Target, a PadR family transcriptional regulator from the Terrabacteria group: MEGAVTGGDARARTWSAPCQPKNFLRPCLLLLLDEQPDYGYELRDRLSHFSGTHWDAGTIYRVLNAMEDEGLVASRWEPSPSGPQRRRYEMTADGRAVLTHWARGLEEVRGLLIGFLERYERDRLAHIRAEAPSSNGVAAHPG
Starting binder, a minibinder of 84 residues: GLSSEELIRILSIYMEILERIAKDPSLPPYVQDNAKEMLYDMPYAKGELEEDPDSERYLDKADELIKNFIELMRYIEELKREAQ

Co-folded model of the target and the binder:
Amino acid sequence: MEGAVTGGDARARTWSAPCQPKNFLRPCLLLLLDEQPDYGYELRDRLSHFSGTHWDAGTIYRVLNAMEDEGLVASRWEPSPSGPQRRRYEMTADGRAVLTHWARGLEEVRGLLIGFLERYERDRLAHIRAEAPSSNGVAAHPG
Amino acid sequence: GLSSEELIRILSIYMEILERIAKDPSLPPYVQDNAKEMLYDMPYAKGELEEDPDSERYLDKADELIKNFIELMRYIEELKREAQ
């Protein structure tokens, strides 16, 4: 089951859903692991706070497992004093390279988004000024 | 230890049980998550042993997963007793 935000397939909802990059869950998990290796349940909790989205657990573990198969993440089972053994995940050197590549791409997207929003705001302000009550008011108060 | 054939059979049985645990809303979410994590680990170990039955790495991995499964079952049993 694909555990996208508020809908099954996030692609089908992109018109009303904002502009998360394709496969954004992968770099999010890598970033969190770069900050601190962690157990799956805690990592899932950290992800929800980071993204503001409650991801389906099956989706998160499917992505982690795929990244481990690709060599981007490693895991091992560790004993727990008061419960079942826990699977601990950590990022590999290859995972760090992938995260770095993503971060550079996101920097480019950020630039595009900033430019878009600056143009949008200028347009919005122009419409606000055009709708001001006084057709003479801009020039009515010299100095 | 157990032969690769025996390990493959045991992993297949345990995977079916874990699928039920992973979806059991009466169990705590972290227990359901633990089952889900084993479910993603077990098919890889099983598949690798099917391709290379003499793989020491995956023989060891299968043994570890079987041990983890048994520990999870014991933990679930304890949770049920404590809820009494």

PadR family proteins are typically DNA-binding regulators of transcription. Everything described here, structures and outcomes alike, comes from computation; no binding has been measured.

The binder meets the target through its second and third helices. On the target, the site combines a helical face (Gly40, Tyr41, Arg44, Ala57, Gly58, Tyr61, Arg62, Asn65, Ala66, Asp69), a strand patch (Trp77, Arg87, Tyr89) and a loop (Ser82, Gly83, Pro84, Gln85). It therefore offers aromatic surface, positive charge and a proline-containing turn close together. In the starting model, binder helix 2 runs along the helical face and reaches the strands: Tyr30 and Asp33 lie at Tyr41, Glu37 sits among Tyr61, Trp77, Arg87 and Tyr89, and Asp41 pairs with Arg87. Helix 3 covers Trp77 and the loop with Glu64, Asn68, Glu71, Leu72 and Tyr75. Each mutant below is compared with the reference, the best design up to that point, which at first is the starting binder.

The first mutant carries two edits, arginine in place of Asn34 on helix 2 and arginine in place of Glu64 on helix 3. Asn34 rests against target Pro84 and hydrogen-bonds to the backbone of Gln85, while Glu64 lies against Trp77. The pair is predicted to be severely damaging, and the reference stays. The model no longer places the binder reliably, so there are no new contacts to read. Two long, positively charged side chains probably suit a site that already holds Arg87 poorly, but the edits are not separated.

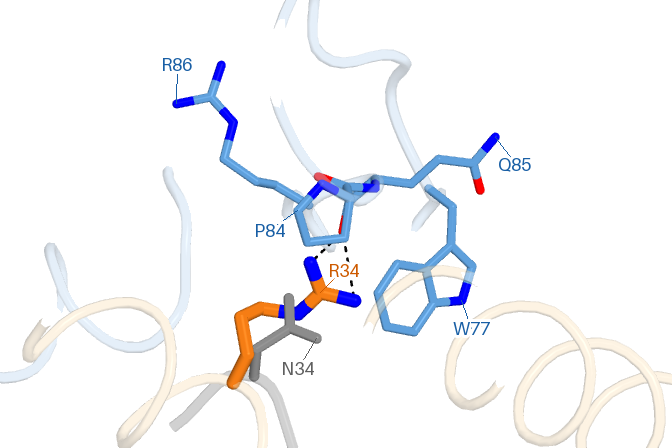
Close-up of arginine in place of Asn34, with the old side chain in gray, the new one in orange and target residues Trp77, Pro84, Gln85 and Arg86 in blue. Here and below, any dashes link polar atoms that lie close in one sampled model; the text follows the consensus of the predictions, so the two can differ.

Next comes aspartate in place of Tyr40, a helix 2 residue that lies against target Tyr61, Arg62 and Asn65. The edit is predicted to be tolerated: affinity is about unchanged, and the reference is kept. Asp40 touches only Asn65. Losing the ring's contacts costs little here, perhaps because a polar side chain is at ease beside polar neighbors.

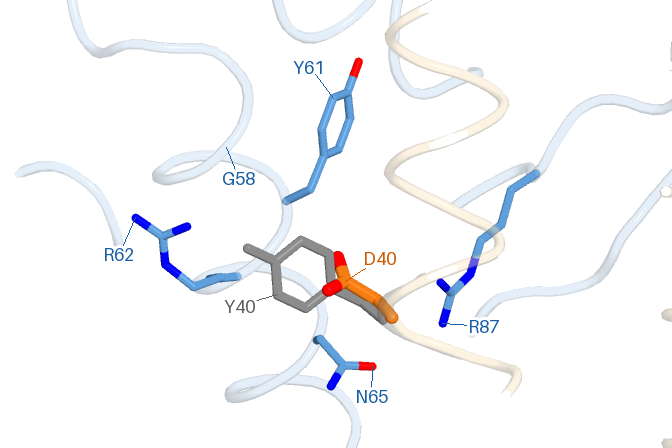
Close-up of aspartate in place of Tyr40, with target Gly58, Tyr61, Arg62, Asn65 and Arg87.

Another mutant has aspartate in place of Glu37, in the middle of helix 2. Glu37 contacts target Tyr61, Trp77 and Arg87 and hydrogen-bonds to Tyr89, and its backbone also bonds to Arg87. Predicted affinity decreases sharply, and the reference does not change. No dependable pose remains. Aspartate keeps the negative charge but is one carbon shorter, so lost reach is the likely problem.

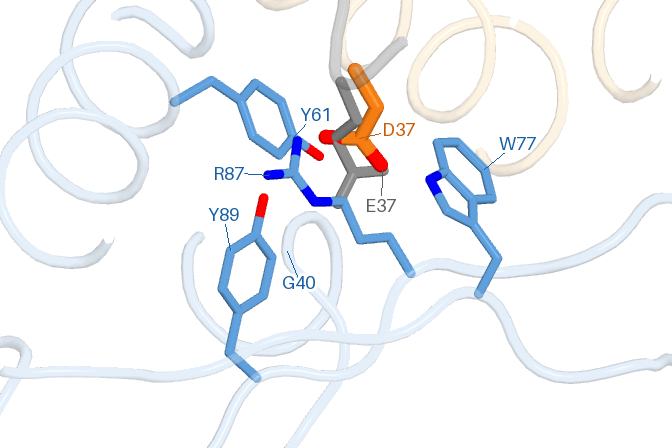
Close-up of aspartate in place of Glu37, with target Gly40, Tyr61, Trp77, Arg87 and Tyr89.

Two edits follow together: aspartate in place of Tyr30, which lies on target Tyr41, and arginine in place of Lys61, which has only marginal contact with Trp77. The modelled interaction gets weaker, and the mutant is set aside. Arg61 gains a salt bridge with target Glu68 and a hydrogen bond to Ser75, but comes near the like-charged Arg87. Asp30 now meets Pro84 instead of Tyr41, and binder Asp33 loses its salt bridge with Arg44 and its bond to Tyr61. The loss of aromatic contact at Tyr41 may contribute, though the pair cannot be split.

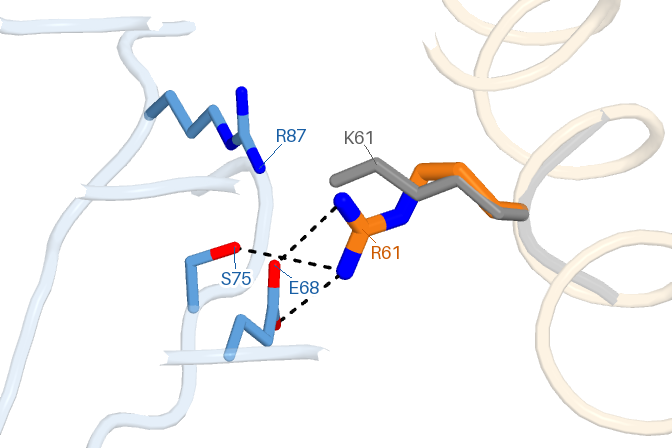
Close-up of arginine in place of Lys61, the old binder laid onto the new pose, with target Glu68, Ser75 and Arg87.

Glu37 is edited again, this time to lysine, along with glutamine in place of Glu71. Glu37 has the contacts already described; Glu71, on helix 3, touches and hydrogen-bonds to target Gln85. The combination is predicted to destabilize the complex strongly, and the reference stands. Again the model settles on no trustworthy arrangement. Lysine would set a positive charge near Arg87, a plausible cause, while the share of Glu71 is unknown.

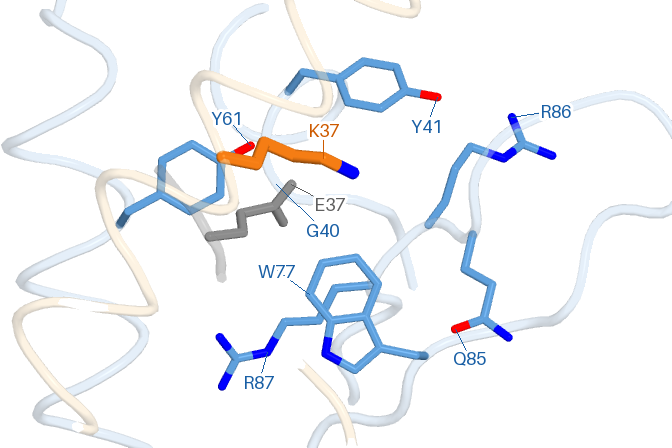
Close-up of lysine in place of Glu37, with target Gly40, Tyr41, Tyr61, Trp77, Gln85, Arg86 and Arg87.

In the next mutant, asparagine takes the place of Asp41 and glutamate the place of Leu65. Asp41 forms a salt bridge with target Arg87 and a hydrogen bond to Trp77, though it also sits near the like-charged Glu68; Leu65 only grazes Trp77. Binding is predicted to diminish greatly, so neither edit is carried forward. The pose is lost. Asparagine gives up the charge that pairs with Arg87, and glutamate puts charge near an aromatic surface; either could be responsible.

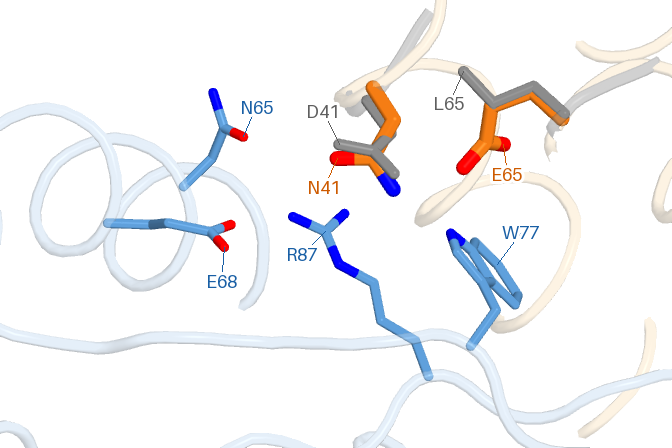
Close-up of asparagine in place of Asp41 and glutamate in place of Leu65, laid onto the earlier design's pose, with target Asn65, Glu68, Trp77 and Arg87.

Tyr40 returns with phenylalanine in its place. The tyrosine lies against target Tyr61, Arg62 and Asn65, and the edit removes nothing but its hydroxyl group. Even so, it is predicted to be highly damaging, and the reference remains. No pose can be relied on. Since aspartate is tolerated here, the position seems to need polarity more than a ring.

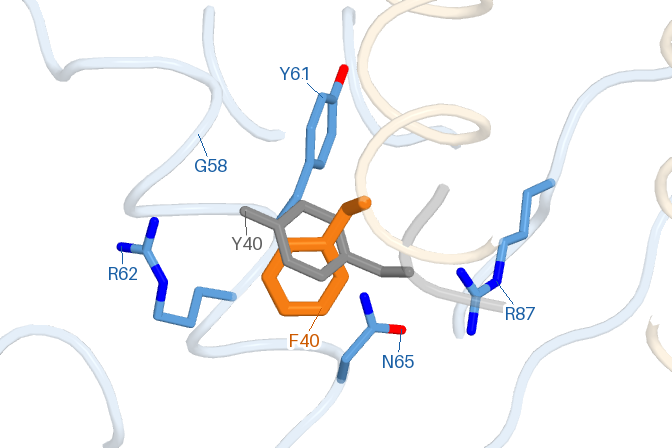
Close-up of phenylalanine in place of Tyr40, with target Gly58, Tyr61, Arg62, Asn65 and Arg87.

The following mutant pairs glutamate in place of Lys36 with serine in place of Asp41. Lys36 lies on target Ala57 and Tyr61; Asp41 bridges to Arg87 near Glu68. Predicted affinity increases clearly, and this mutant becomes the reference, with both edits carried forward. Ser41 hydrogen-bonds to Asn65 and Arg87. Glu36 touches Ala57 and bonds to the backbone of Gly58, though it sits near the like-charged Asp56. Removing the negative charge beside Glu68 may help, but the contacts do not show which edit matters more.

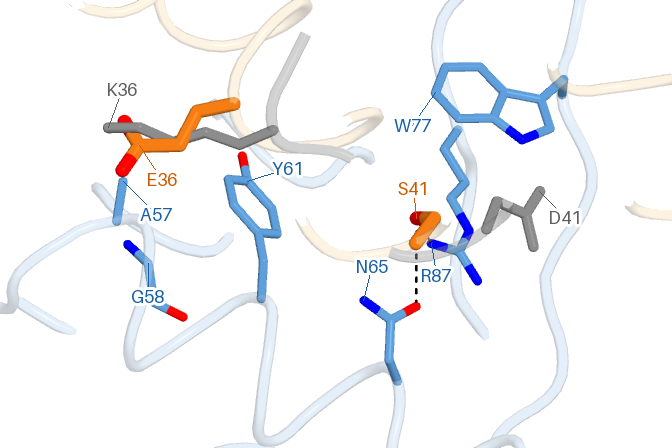
Close-up of glutamate in place of Lys36 and serine in place of Asp41, with target Ala57, Gly58, Tyr61, Asn65, Trp77 and Arg87.

Against this new reference, one mutant has glutamate in place of Tyr30, which touches target Tyr41 and Pro84, and glutamine in place of Asn34, which touches Pro84 and bonds to the backbone of Gln85. Together they are predicted to be neutral, and the reference holds. Glu30 still meets Tyr41, and Gln34 keeps its bond to the Gln85 backbone. Glutamine has the same amide group as asparagine, which probably explains why that bond survives.

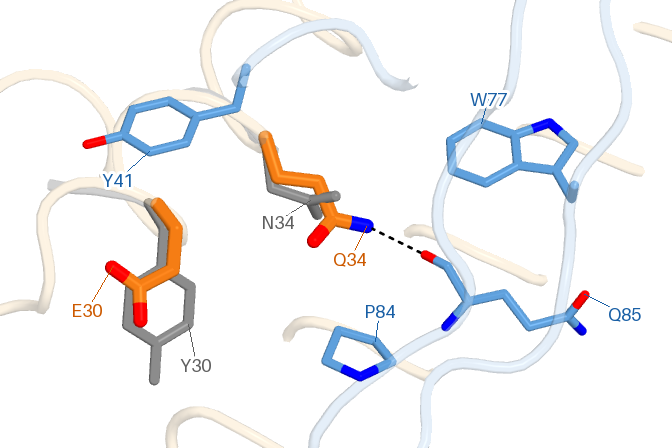
Close-up of glutamine in place of Asn34 and glutamate in place of Tyr30, with target Tyr41, Trp77, Pro84 and Gln85.

Then glutamate replaces Ser41, and leucine replaces Asn68. Ser41 hydrogen-bonds to target Asn65 and Arg87; Asn68, on helix 3, lies on Trp77 and bonds to Gln85. Predicted binding hardly moves, and the reference is retained. Glu41 forms a salt bridge with Arg87 and a hydrogen bond to Trp77, while Leu68 covers Trp77 and Gln85. The regained charge pairing may offset the lost polar bonds, but the pair hides any separate effects.

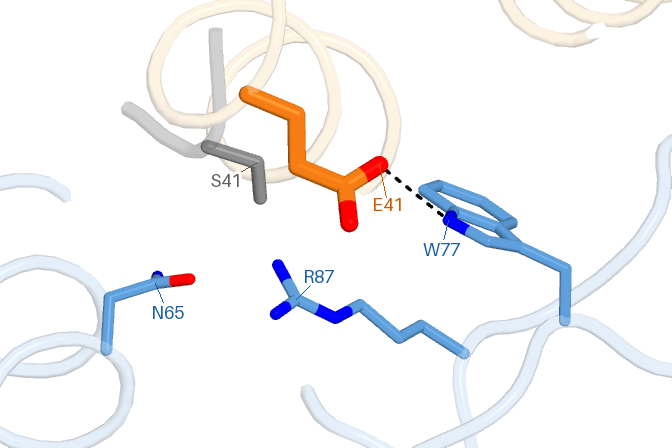
Close-up of glutamate in place of Ser41, with target Asn65, Trp77 and Arg87.

Glutamate in place of Asp33 is combined with glycine in place of Ser41. Asp33 touches target Tyr41, Arg44 and Tyr61, with a salt bridge to Arg44 and a hydrogen bond to Tyr61; Ser41 bonds to Asn65 and Arg87. This mutant is predicted to diminish binding, and the reference is unchanged. Glu33 keeps both the salt bridge and the bond to Tyr61. Gly41 has no side chain to hold Asn65 or Arg87, so it is the likelier culprit, though not an isolated one.

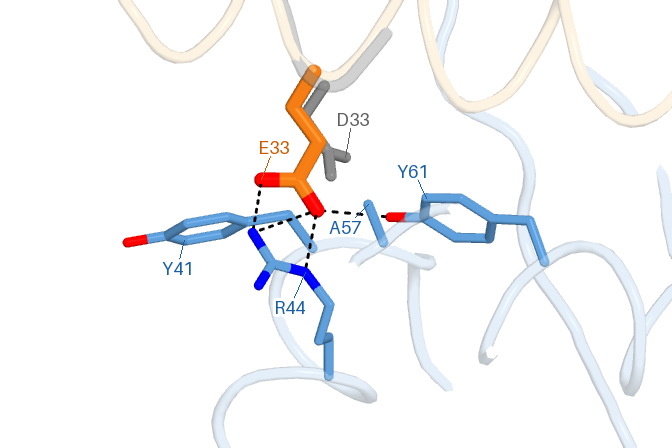
Close-up of glutamate in place of Asp33, with target Tyr41, Arg44, Ala57 and Tyr61.

Asp33 is next edited to asparagine, together with valine in place of Glu64, which lies on target Trp77. The complex is predicted to be about as stable as before, and the reference carries on. Asn33 touches only Tyr41, having lost its charge pairing with Arg44, but binder Glu36 now makes a salt bridge with that arginine. Val64 still covers Trp77. The new salt bridge may compensate for the old one.

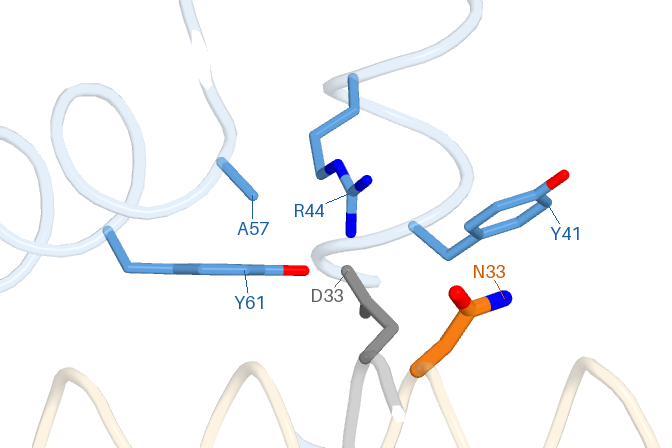
Close-up of asparagine in place of Asp33, with target Tyr41, Arg44, Ala57 and Tyr61.

Two helix 3 edits come together: aspartate in place of Glu71, which has slight contact with target Gln85, and aspartate in place of Tyr75, which lies on Gly83 and Pro84 and bonds to the backbone of Ser82. The modelled interaction gets much weaker, and the reference is kept. The model offers no firm pose. Aspartate lacks the aromatic surface that tyrosine lays over the loop, a probable cause, although Glu71 changes too.

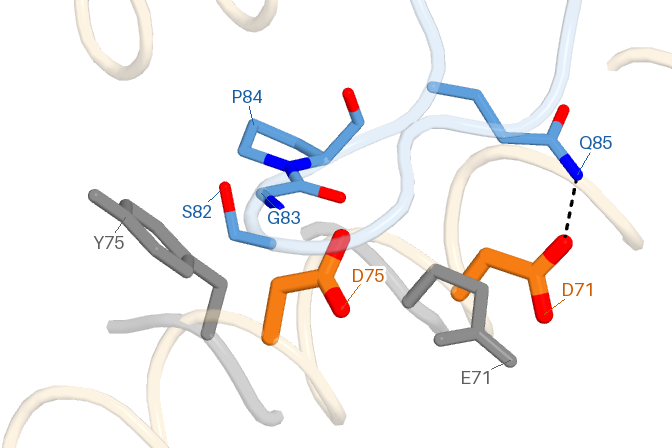
Close-up of aspartate in place of Tyr75 and of Glu71, with target Ser82, Gly83, Pro84 and Gln85.

Glutamine now takes the place of Tyr40, which touches target Gly58 and Arg62 and bonds through its backbone to Asn65. The edit is predicted to be advantageous, by a clear margin, and this mutant is the new reference. Gln40 lies on Gly58 and Tyr61 and keeps the backbone bond, while neighboring Glu36 gains contact with Gly58 and Tyr61. An uncharged polar side chain seems to suit this partly polar patch.

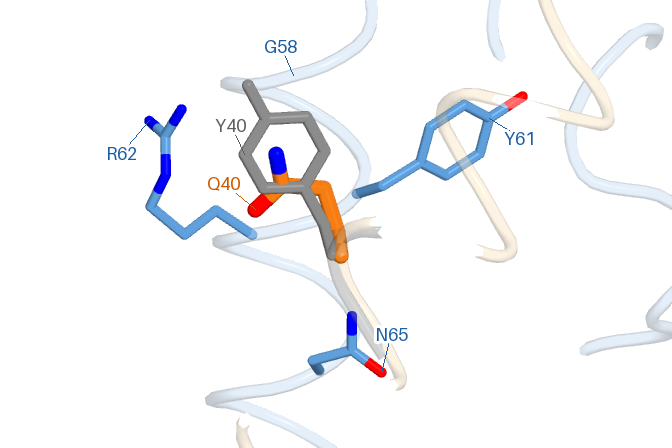
Close-up of glutamine in place of Tyr40, with target Gly58, Tyr61, Arg62 and Asn65.

Alanine in place of Glu37 tests that position alone. In the reference, Glu37 touches target Tyr61, Trp77, Arg87 and Tyr89 and hydrogen-bonds to Tyr89. Predicted affinity falls steeply, and the reference survives. Ala37 reaches only Tyr61, and binder Leu65 also loses Trp77. With neither length nor charge, alanine cannot replace what glutamate does beside Arg87 and Tyr89.

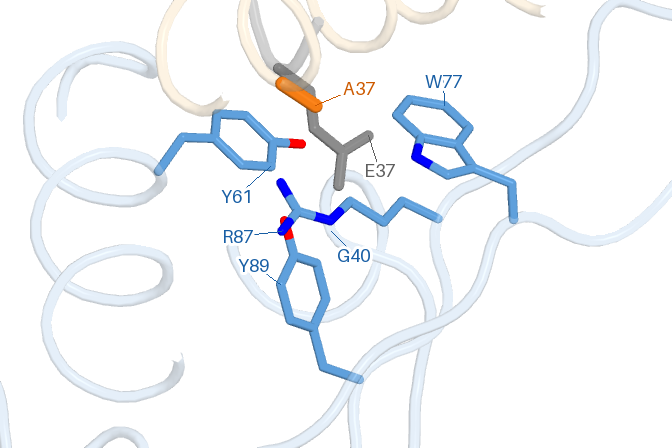
Close-up of alanine in place of Glu37, with target Gly40, Tyr61, Trp77, Arg87 and Tyr89.

A further mutant has tryptophan in place of Glu36, which lies on target Ala57, Gly58 and Tyr61, and isoleucine in place of Leu65, which lies on Trp77. The pair is predicted to destabilize the complex, and the reference is not replaced. Trp36 touches the same three residues as before, but Ile65 has no lasting contact with the target, and binder Ser41 loses its bond to Arg87. The lost cover on Trp77 may matter, though the bulk of Trp36 could also contribute.

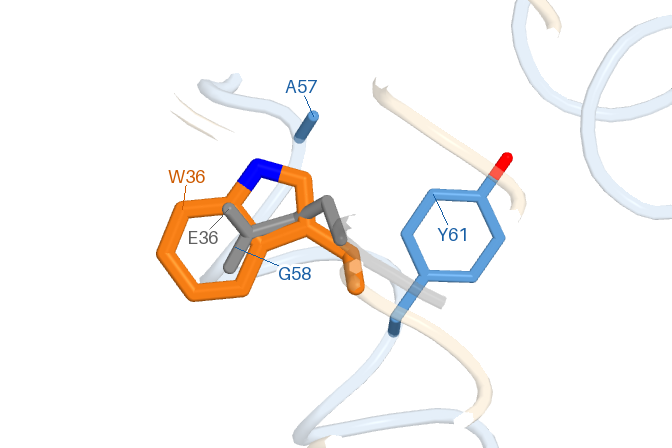
Close-up of tryptophan in place of Glu36, with target Ala57, Gly58 and Tyr61.

The best design overall is therefore the mutant with glutamine at position 40, which also carries Glu36 and Ser41. Its predicted affinity is far higher than that of the starting binder.

Best design: GLSSEELIRILSIYMEILERIAKDPSLPPYVQDNAEEMLQSMPYAKGELEEDPDSERYLDKADELIKNFIELMRYIEELKREAQ

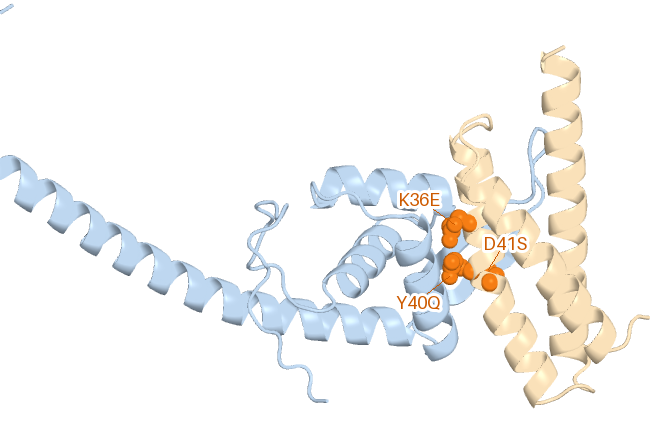
The whole final complex, with the target in pale blue, the binder in pale orange and the side chains that differ from the start as orange spheres.

The predictions favor a binder whose second helix is polar and precisely fitted. Glu37 is the clearest anchor: aspartate and alanine each fail alone, and lysine fails in a pair, so the position appears to need both length and negative charge beside target Arg87 and Tyr89. Position 40 wants polarity, with glutamine favored, aspartate tolerated in place of the original tyrosine, and phenylalanine to be avoided. Glu36 and Ser41 are favored as a pair; glutamate at 41 is also tolerated alongside another edit, whereas glycine there accompanies a loss. At position 34, a short amide side chain keeps the bond to the Gln85 backbone, and arginine is a risk. Position 33 is more forgiving, since asparagine appears in a neutral pair. On helix 3, Leu65 is best kept to cover Trp77, and Tyr75 to cover the loop at Gly83 and Pro84, although both lessons rest on paired edits. Above all, the predictions advise against positive charge near Arg87 and against shortening the side chain at Glu37.